# Nanobody edits against a PucR family transcriptional regulator

The target is a PucR family transcriptional regulator from Actinomycetes, possibly a single domain of it.

Target sequence: MTTVLSPLLEARGGPESLLGTLEAVFASQGNQTAAARRLGVSTRAVTYRLERIRRLTGFSPDDPTQRFTLETAVLGARLLDWPAHPLR

Starting nanobody, numbered sequentially along the chain: QVQLQESGGGLVQPGGSLRLSCAASGSSISDYNMGWYRQDPGKGRELVALIFSSGAINYAGSVKGRFTISRDNAKNTVYLEMSSLKPEDTAVYYCNADKPLDPDSSYDFWGQGTQVTVSS

Predicted structure:
């Protein structure tokens, strides 16, 4: 499990809205409007959450190399059912 | 309402050190996530270091090992110890206090910024 996503544990309401937003944006090939429809929220909410992720983690979903890092971390988190099953 | 005032910026040579301070007033910072961000001309603000109300810390990769963030809740102040400074660290450094309300909103306060210039 990469530590890239660990800062999301500090998000109010837990990390799931931010993790889900990353997944939806990746599944939508970066299209934030499509991601918003997948999530059932406004496009503004998606934009805000992506900025929140950038501020908390230091990785921008808009930078190709940093996006790859985030994508890999999210896939790992879902395979390991993180954070419900954190590494001890 | 939180007011933030940064200090400690200046001109230093490459390899030098500076200590930035962010004094908060108006409210206790103990429930806030406190951070340092920096802004190059023509760019947005980028994360430098973040210390959460829980005590957890996150650094940008470019400063990890060189910068140390700390908070003193009794003095209502956050610090950034900067060492091994490089010309690329030249920026205006802003203190931020962030108290999330929910995933889509937060109370978010910024200081006025302090200039750090690393040049020979």
């Amino acid at each position: 499990m990469t530590t890239v996503l660990s800062p999301l544990l500090e998000a109010r309401g837990g990390p799931e809205s931010l993790l889900g937003t990353l997944e939806a944006v990746f599944a939508s090939q970066g299209n934030q409007t499509a991601a918003a429809r997948r999530l059932g929220v406004s496009t503004r909410a998606v934009t805000y959450r992506l900025e929140r992720i950038r501020r908390l983690t230091g990785f921008s979903p808009d930078d190709p190399t940093q996006r790859f890092t985030l994508e890999t971390a999210v896939l790992g988190a879902r395979l390991l059912d993180w954070p419900a099953h954190p590494l001890r | 309402q939180v007011q933030l005032q940064e200090s400690g910026g200046g001109l230093v040579q490459p390899g030098g050190s500076l200590r930035l301070s962010c004094a908060a007033s108006g409210s206790s910072i103990s429930d806030y996530n406190m951070g340092w961000y920096r802004q190059d001309p023509g760019k947005g603000r980028e994360l430098v270091a973040l210390i959460f109300s829980s005590g957890a810390i996150n650094y940008a990769g470019s400063v990890k090992g060189r910068f140390t963030i700390s908070r003193d809740n009794a003095k209502n102040t956050v610090y950034l110890e900067m060492s091994s400074l490089k010309p690329e660290d030249t920026a205006v450094y802003y203190c931020n206090a962030d108290k999330p309300l929910d995933p889509d909103s937060s109370y978010d306060f910024w200081g006025q910024g302090t200039q750090v210039t690393v040049s020979s």

All structures here are modeled, so read every effect on binding as a prediction, not a measurement.

## Step 1: proline in place of Asn96

Swap in proline in place of Asn96 and the binder ends up weaker in prediction. At the base of CDR3, proline removes a backbone hydrogen-bond donor and may disturb the strand leading into the loop. Neither version has a reliable placement on the target, so contacts cannot confirm this. The starting nanobody remains the working design.

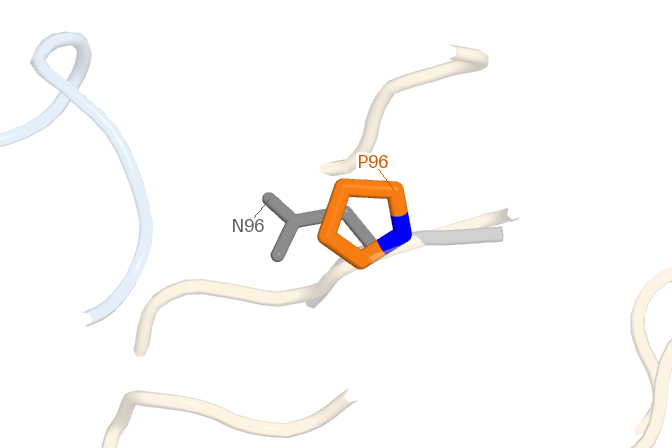
Proline in place of Asn96, superposed, with the old side chain gray, the new one orange and no target residue (blue in these close-ups) near enough to draw. Only one of the repeated predictions is pictured each time, with dashes for its possible hydrogen bonds; some don't hold up in repeat predictions, and the text doesn't count them.

## Step 2: Asp33, Phe50, Asp58 and Glu108

When aspartate in place of Asn33, phenylalanine in place of Leu50, aspartate in place of Asn58 and glutamate in place of Asp108 are introduced into the working design, predicted binding declines. The edits touch all three CDRs, adding negative charge and bulk. With the binding position still uncertain, no one edit can be blamed, and all are dropped.

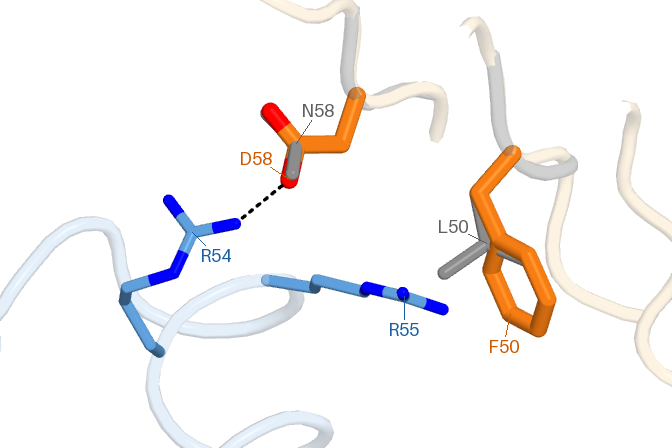
Aspartate in place of Asn58 and phenylalanine in place of Leu50, superposed near target Arg54 and Arg55.

## Step 3: glutamate in place of Pro100

The form with glutamate in place of Pro100 is predicted to grip the target about as tightly. It trades a rigid CDR3 residue for a flexible acid, but neither version docks convincingly enough to show a partner for the charge. Pro100 stays.

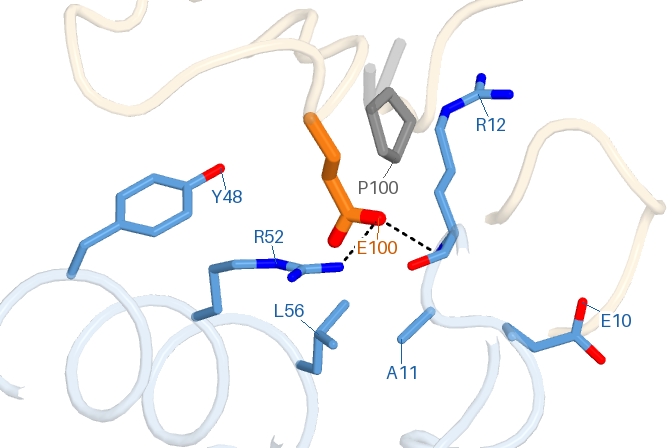
Glutamate in place of Pro100, with target residues including Ala11, Arg12 and Arg52.

## Step 4: Gly52, Pro56, Ile105 and Lys106

Predicted binding verdict for glycine in place of Phe52, proline in place of Ala56, isoleucine in place of Ser105 and lysine in place of Ser106: worsened. CDR2 loses an aromatic ring and gains a backbone constraint, while CDR3 gains bulk and positive charge. No dependable contacts separate these effects, and the set is discarded.

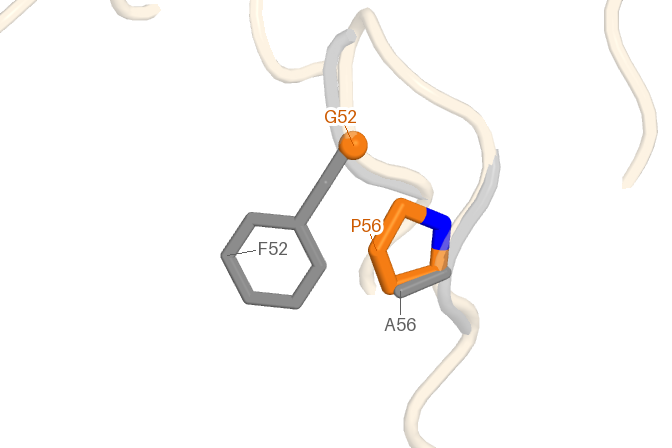
Glycine in place of Phe52 and proline in place of Ala56, superposed, with no target residue in range.

## Step 5: aspartate in place of Ser105

With aspartate in place of Ser105, computed binding is worse. A charge may be unwelcome at this CDR3 position, though the docking is too uncertain to say why. The edit is not kept.

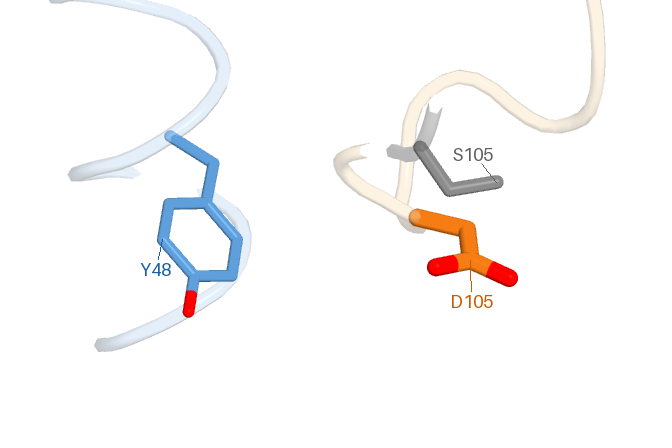
Aspartate in place of Ser105, beside target Tyr48.

## Step 6: isoleucine in place of Phe52

Swap in isoleucine in place of Phe52 and the predicted result is a weaker binder. This CDR2 position remains hydrophobic but loses its flat ring, so shape may matter, although there is no trustworthy interface to check. Phe52 stays.

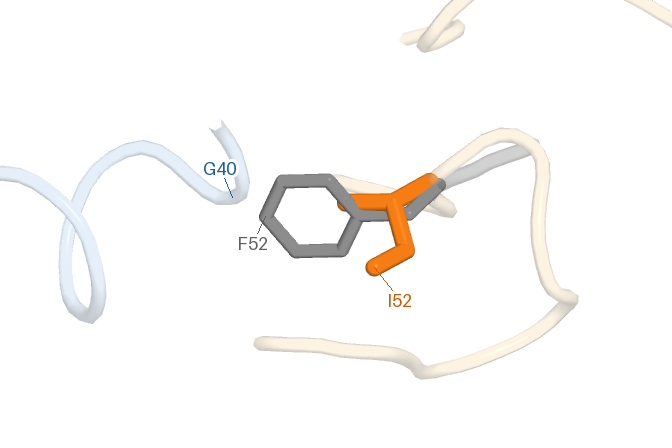
Isoleucine in place of Phe52, superposed near target Gly40.

## Step 7: tyrosine in place of Ser105

When tyrosine in place of Ser105 is introduced, predicted binding holds about steady. The large ring seems better tolerated than aspartate here, but it does not settle the nanobody onto a site. The working design is unchanged.

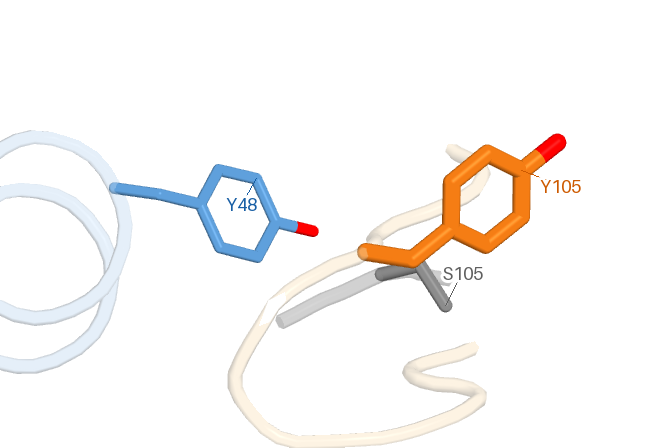
Tyrosine in place of Ser105, beside target Tyr48.

## Step 8: Gly52, Phe100, Ala105 and Arg108

The form with glycine in place of Phe52, phenylalanine in place of Pro100, alanine in place of Ser105 and arginine in place of Asp108 is predicted to grip less tightly. Every variant so far lacking Phe52 has fared worse, but three CDR3 edits, including a charge reversal, confound this one. The placement remains unresolved and nothing carries forward.

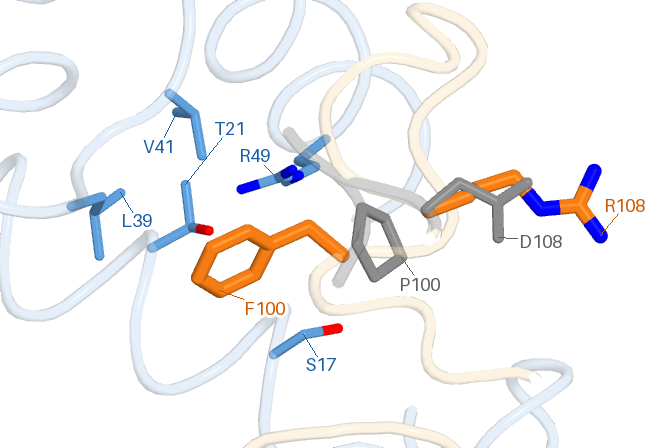
Phenylalanine in place of Pro100 and arginine in place of Asp108, superposed near target residues including Ser17, Leu39 and Arg49.

## Step 9: Arg58, Phe100, Leu105 and Ser108

Predicted binding verdict for arginine in place of Asn58, phenylalanine in place of Pro100, leucine in place of Ser105 and serine in place of Asp108: worsened. The binder becomes more positive and its CDR3 more hydrophobic, without gaining a credible binding position. Contacts cannot explain the decline, and the starting sequence stands.

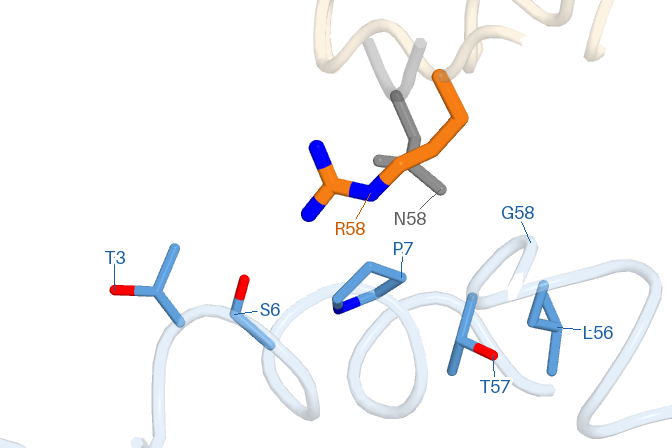
Arginine in place of Asn58, with target residues including Pro7, Leu56 and Thr57.

## Step 10: Pro56, Thr104, Tyr105 and Leu108

With proline in place of Ala56, threonine in place of Asp104, tyrosine in place of Ser105 and leucine in place of Asp108, predicted binding is far better. A well-defined complex appears where there was none.

In CDR2, Pro56 rests against target Glu10. In CDR3, Thr104 nestles against Ala45, Tyr48 and Arg49 on a target helix and hydrogen-bonds to that arginine. Binder Tyr105 lies against target Tyr48, while its backbone hydrogen-bonds to target Arg52. Binder Leu108 leans on target Arg55.

Removing two aspartates helps here as part of the set, even though the site is rich in arginine. Arginine has a hydrocarbon stem as well as a charged tip, and uncharged side chains may fit better along it. No edit earns the credit alone: Tyr105 by itself made little difference, and Pro56 appeared in an unfavorable set in step 4. All four enter the working design.

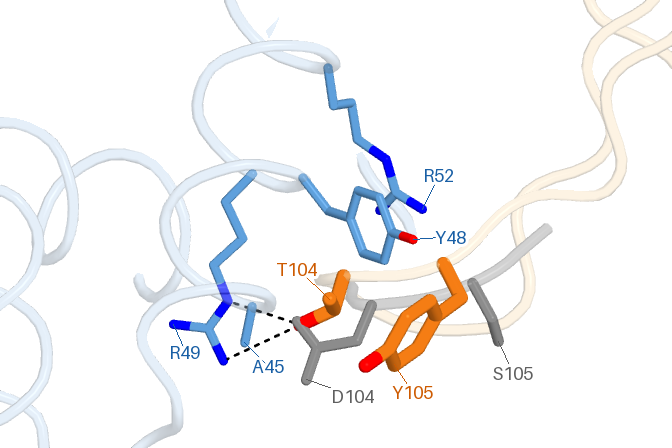
Threonine in place of Asp104 and tyrosine in place of Ser105, with target Ala45, Tyr48, Arg49 and Arg52.

## Step 11: Ala100, Asp104, Asp106 and Glu108

Swap in alanine in place of Pro100, aspartate in place of Thr104, aspartate in place of Ser106 and glutamate in place of Leu108, and the binder ends up far weaker in prediction. The defined complex is lost.

In the working design, Pro100 touches target Arg12 and Ser106 hydrogen-bonds to target Arg52. The edits replace both and return acids to binder positions 104 and 108, which fitted against the target helix. Complementary charge apparently does not make up for that fit, though the individual costs are unknown. The set is dropped.

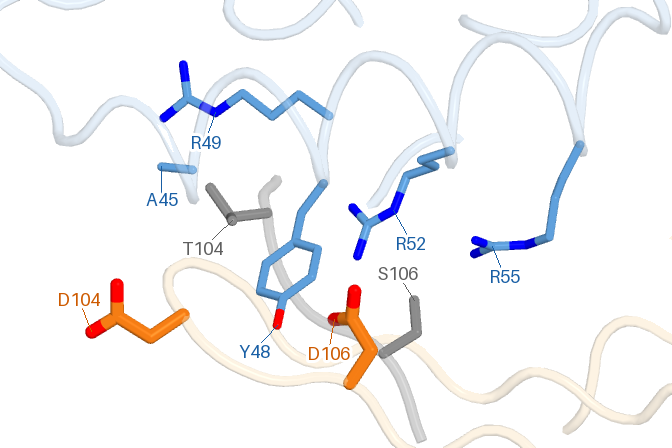
Aspartates in place of Thr104 and Ser106, laid onto the earlier pose near target Tyr48, Arg49, Arg52 and Arg55.

## Step 12: Phe50, Leu102, Lys105 and Glu108

When phenylalanine in place of Leu50, leucine in place of Asp102, lysine in place of Tyr105 and glutamate in place of Leu108 are introduced, predicted binding declines sharply. The nanobody no longer docks reliably.

Binder Leu50 had made a hydrophobic contact with target Leu56, where a ring may be too bulky. Binder Asp102 had bonded to target Arg52 through its backbone, so its replacement could act through loop shape. Lysine gives up the aromatic contact with target Tyr48 and brings positive charge toward the arginines. Any of these, or losing Leu108, could contribute. None is kept.

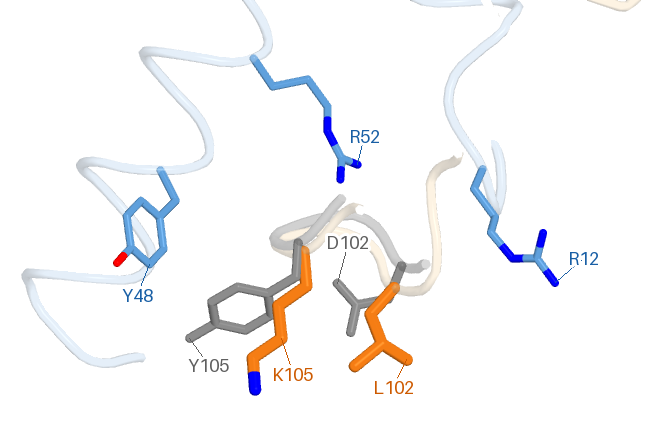
Leucine in place of Asp102 and lysine in place of Tyr105, laid onto the earlier pose near target Arg12, Tyr48 and Arg52.

## Step 13: Asn50, Val58, Glu102 and Asp106

The form with asparagine in place of Leu50, valine in place of Asn58, glutamate in place of Asp102 and aspartate in place of Ser106 is predicted to grip far less tightly. Its placement becomes uncertain.

Binder Asn58 had touched target Pro7 and hydrogen-bonded to the backbone of target Leu56, a bond that valine's side chain cannot make. Asparagine at binder position 50 is a polar substitute for a hydrophobic contact with that same leucine. The other two edits alter residues that held target Arg52. The causes cannot be separated, and the working design stays.

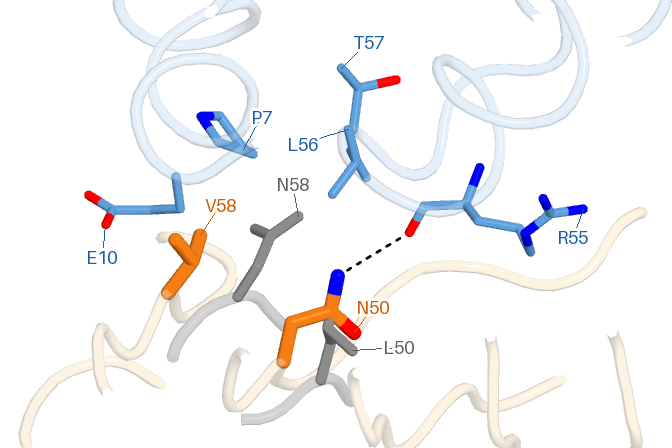
Valine in place of Asn58 and asparagine in place of Leu50, with target residues including Pro7, Arg55 and Leu56.

## Step 14: phenylalanine in place of Leu101

Predicted binding verdict for phenylalanine in place of Leu101: greatly worsened. This CDR3 leucine had hydrogen-bonded to target Arg12 through its backbone, which phenylalanine could also do, yet the complex loses definition. The contact alone does not explain that; the ring may disturb the loop's shape. Leu101 is retained.

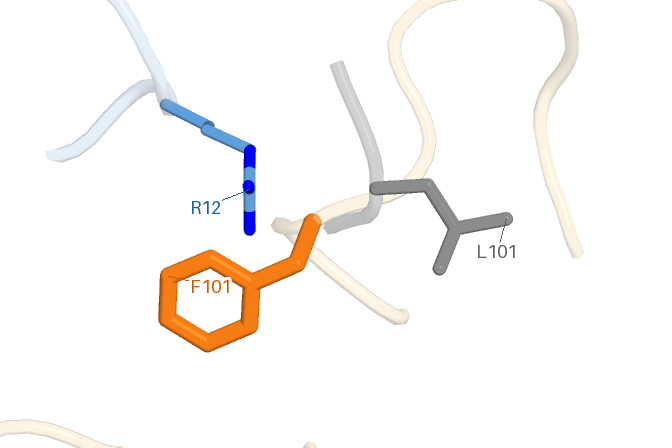
Phenylalanine in place of Leu101, beside target Arg12.

## Step 15: Gly54, Ala56, Thr103 and Thr108

With glycine in place of Ser54, alanine in place of Pro56, threonine in place of Pro103 and threonine in place of Leu108, computed binding is far worse. No convincing complex remains.

Binder Ser54 had hydrogen-bonded to target Glu10, with Pro56 alongside. Binder Pro103 had touched target Ser17 and bonded through its backbone to target Arg52. Losing two prolines and adding a glycine probably loosens both loops, while threonine offers target Arg55 less nonpolar surface than leucine. The whole set is discarded.

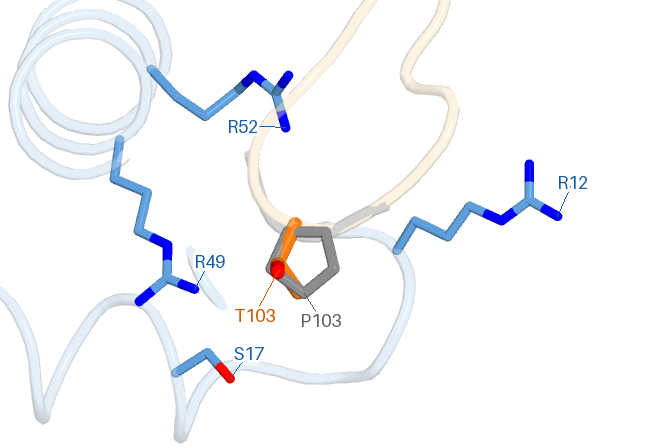
Threonine in place of Pro103, with target Arg12, Ser17, Arg49 and Arg52.

## Step 16: Gly54, Arg58, Glu98 and Val104

Swap in glycine in place of Ser54, arginine in place of Asn58, glutamate in place of Asp98 and valine in place of Thr104, and the predicted result is a far weaker binder. Its position on the target is again unclear.

Each replaced residue had made a polar contact. Valine keeps threonine's shape but lacks the hydroxyl for bonding to target Arg49. Glutamate keeps the charge of binder Asp98 but may be too long for its salt bridge with target Arg55. The CDR2 edits replace the side chains bonded to target Glu10 and Leu56. Which matters most is unknown, and none carries forward.

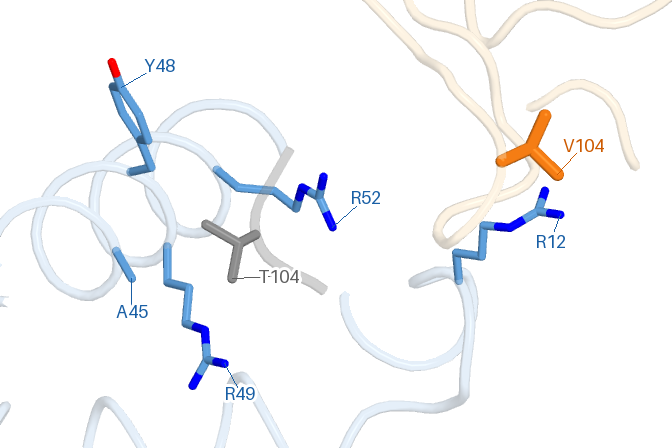
Valine in place of Thr104, laid onto the earlier pose near target residues including Ala45, Tyr48 and Arg49.

## Step 17: glutamate in place of Asn58

When glutamate in place of Asn58 is introduced, predicted binding declines steeply. The reliable docking disappears with this single edit. Asparagine's amide can donate a hydrogen bond to the backbone of target Leu56 while fitting beside target Pro7; glutamate is longer, charged and unable to donate. A need for a compact, neutral donor would also fit the setbacks with valine and arginine here, though those came with other edits. Asn58 stays.

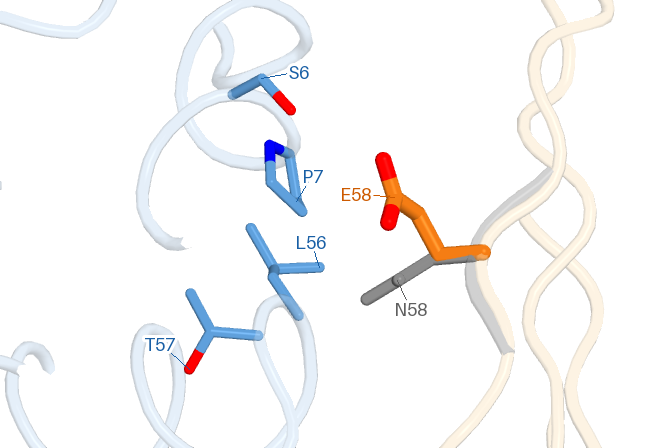
Glutamate in place of Asn58, laid onto the earlier pose near target Ser6, Pro7, Leu56 and Thr57.

## Step 18: glutamate in place of Pro100

The form with glutamate in place of Pro100 is predicted to grip the target far more tightly. Proline had only rested against target Arg12. Glutamate contacts target Ala11, Arg12 and Arg52, makes hydrogen bonds with Arg12 involving both chains' backbones, and forms a salt bridge with Arg52.

Its reach and charge suit this basic patch, and replacing proline also frees a backbone NH. The same edit made little difference in step 3, which suggests that it pays off only once the rest of the interface positions the loop. It joins the working design.

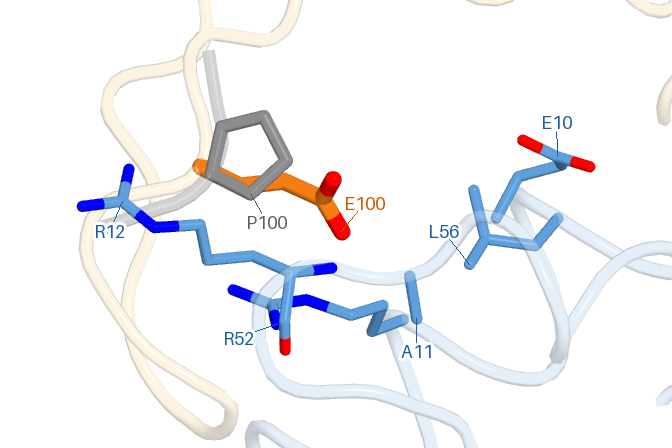
Glutamate in place of Pro100, with target Glu10, Ala11, Arg12, Arg52 and Leu56.

## The final design

The best design overall combines Pro56, Glu100, Thr104, Tyr105 and Leu108. It has a confidently modeled interface and is predicted to bind far better than the start.

Final sequence: QVQLQESGGGLVQPGGSLRLSCAASGSSISDYNMGWYRQDPGKGRELVALIFSSGPINYAGSVKGRFTISRDNAKNTVYLEMSSLKPEDTAVYYCNADKELDPTYSYLFWGQGTQVTVSS

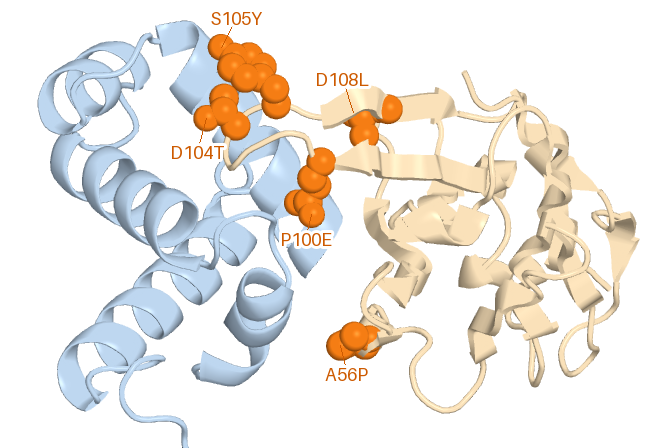
The whole final complex, target pale blue and binder pale orange, with side chains that differ from the start as orange spheres.

## What this target wants

The predictions favor a CDR3 that surrounds target Arg52, with an acid at binder position 100, a small hydroxyl at 106 and backbone hydrogen bonds from 102, 103 and 105. Binder Asp98 supplies another salt bridge, to target Arg55. Along the same helix, the favored combination is uncharged: threonine at 104 for target Arg49, an aromatic at 105 for target Tyr48 and leucine at 108 for target Arg55.

In CDR2, the models favor hydrophobic Leu50 and Phe52 against target Leu56, Ser54 and Pro56 at target Glu10, and the neutral amide of Asn58 at the target backbone. Framework Tyr37, Arg45 and Leu47 complete the interface at target Arg55, Arg54 and Gly58, respectively.

Single edits argue against glutamate at binder position 58, phenylalanine at 101 and, in the starting sequence, proline at 96, isoleucine at 52 and aspartate at 105. Grouped edits argue less directly against acids at 104, 106 and 108. On this arginine-rich surface, the predictions favor negative charge placed where it can form a salt bridge, with close packing and hydrogen bonds preserved around it.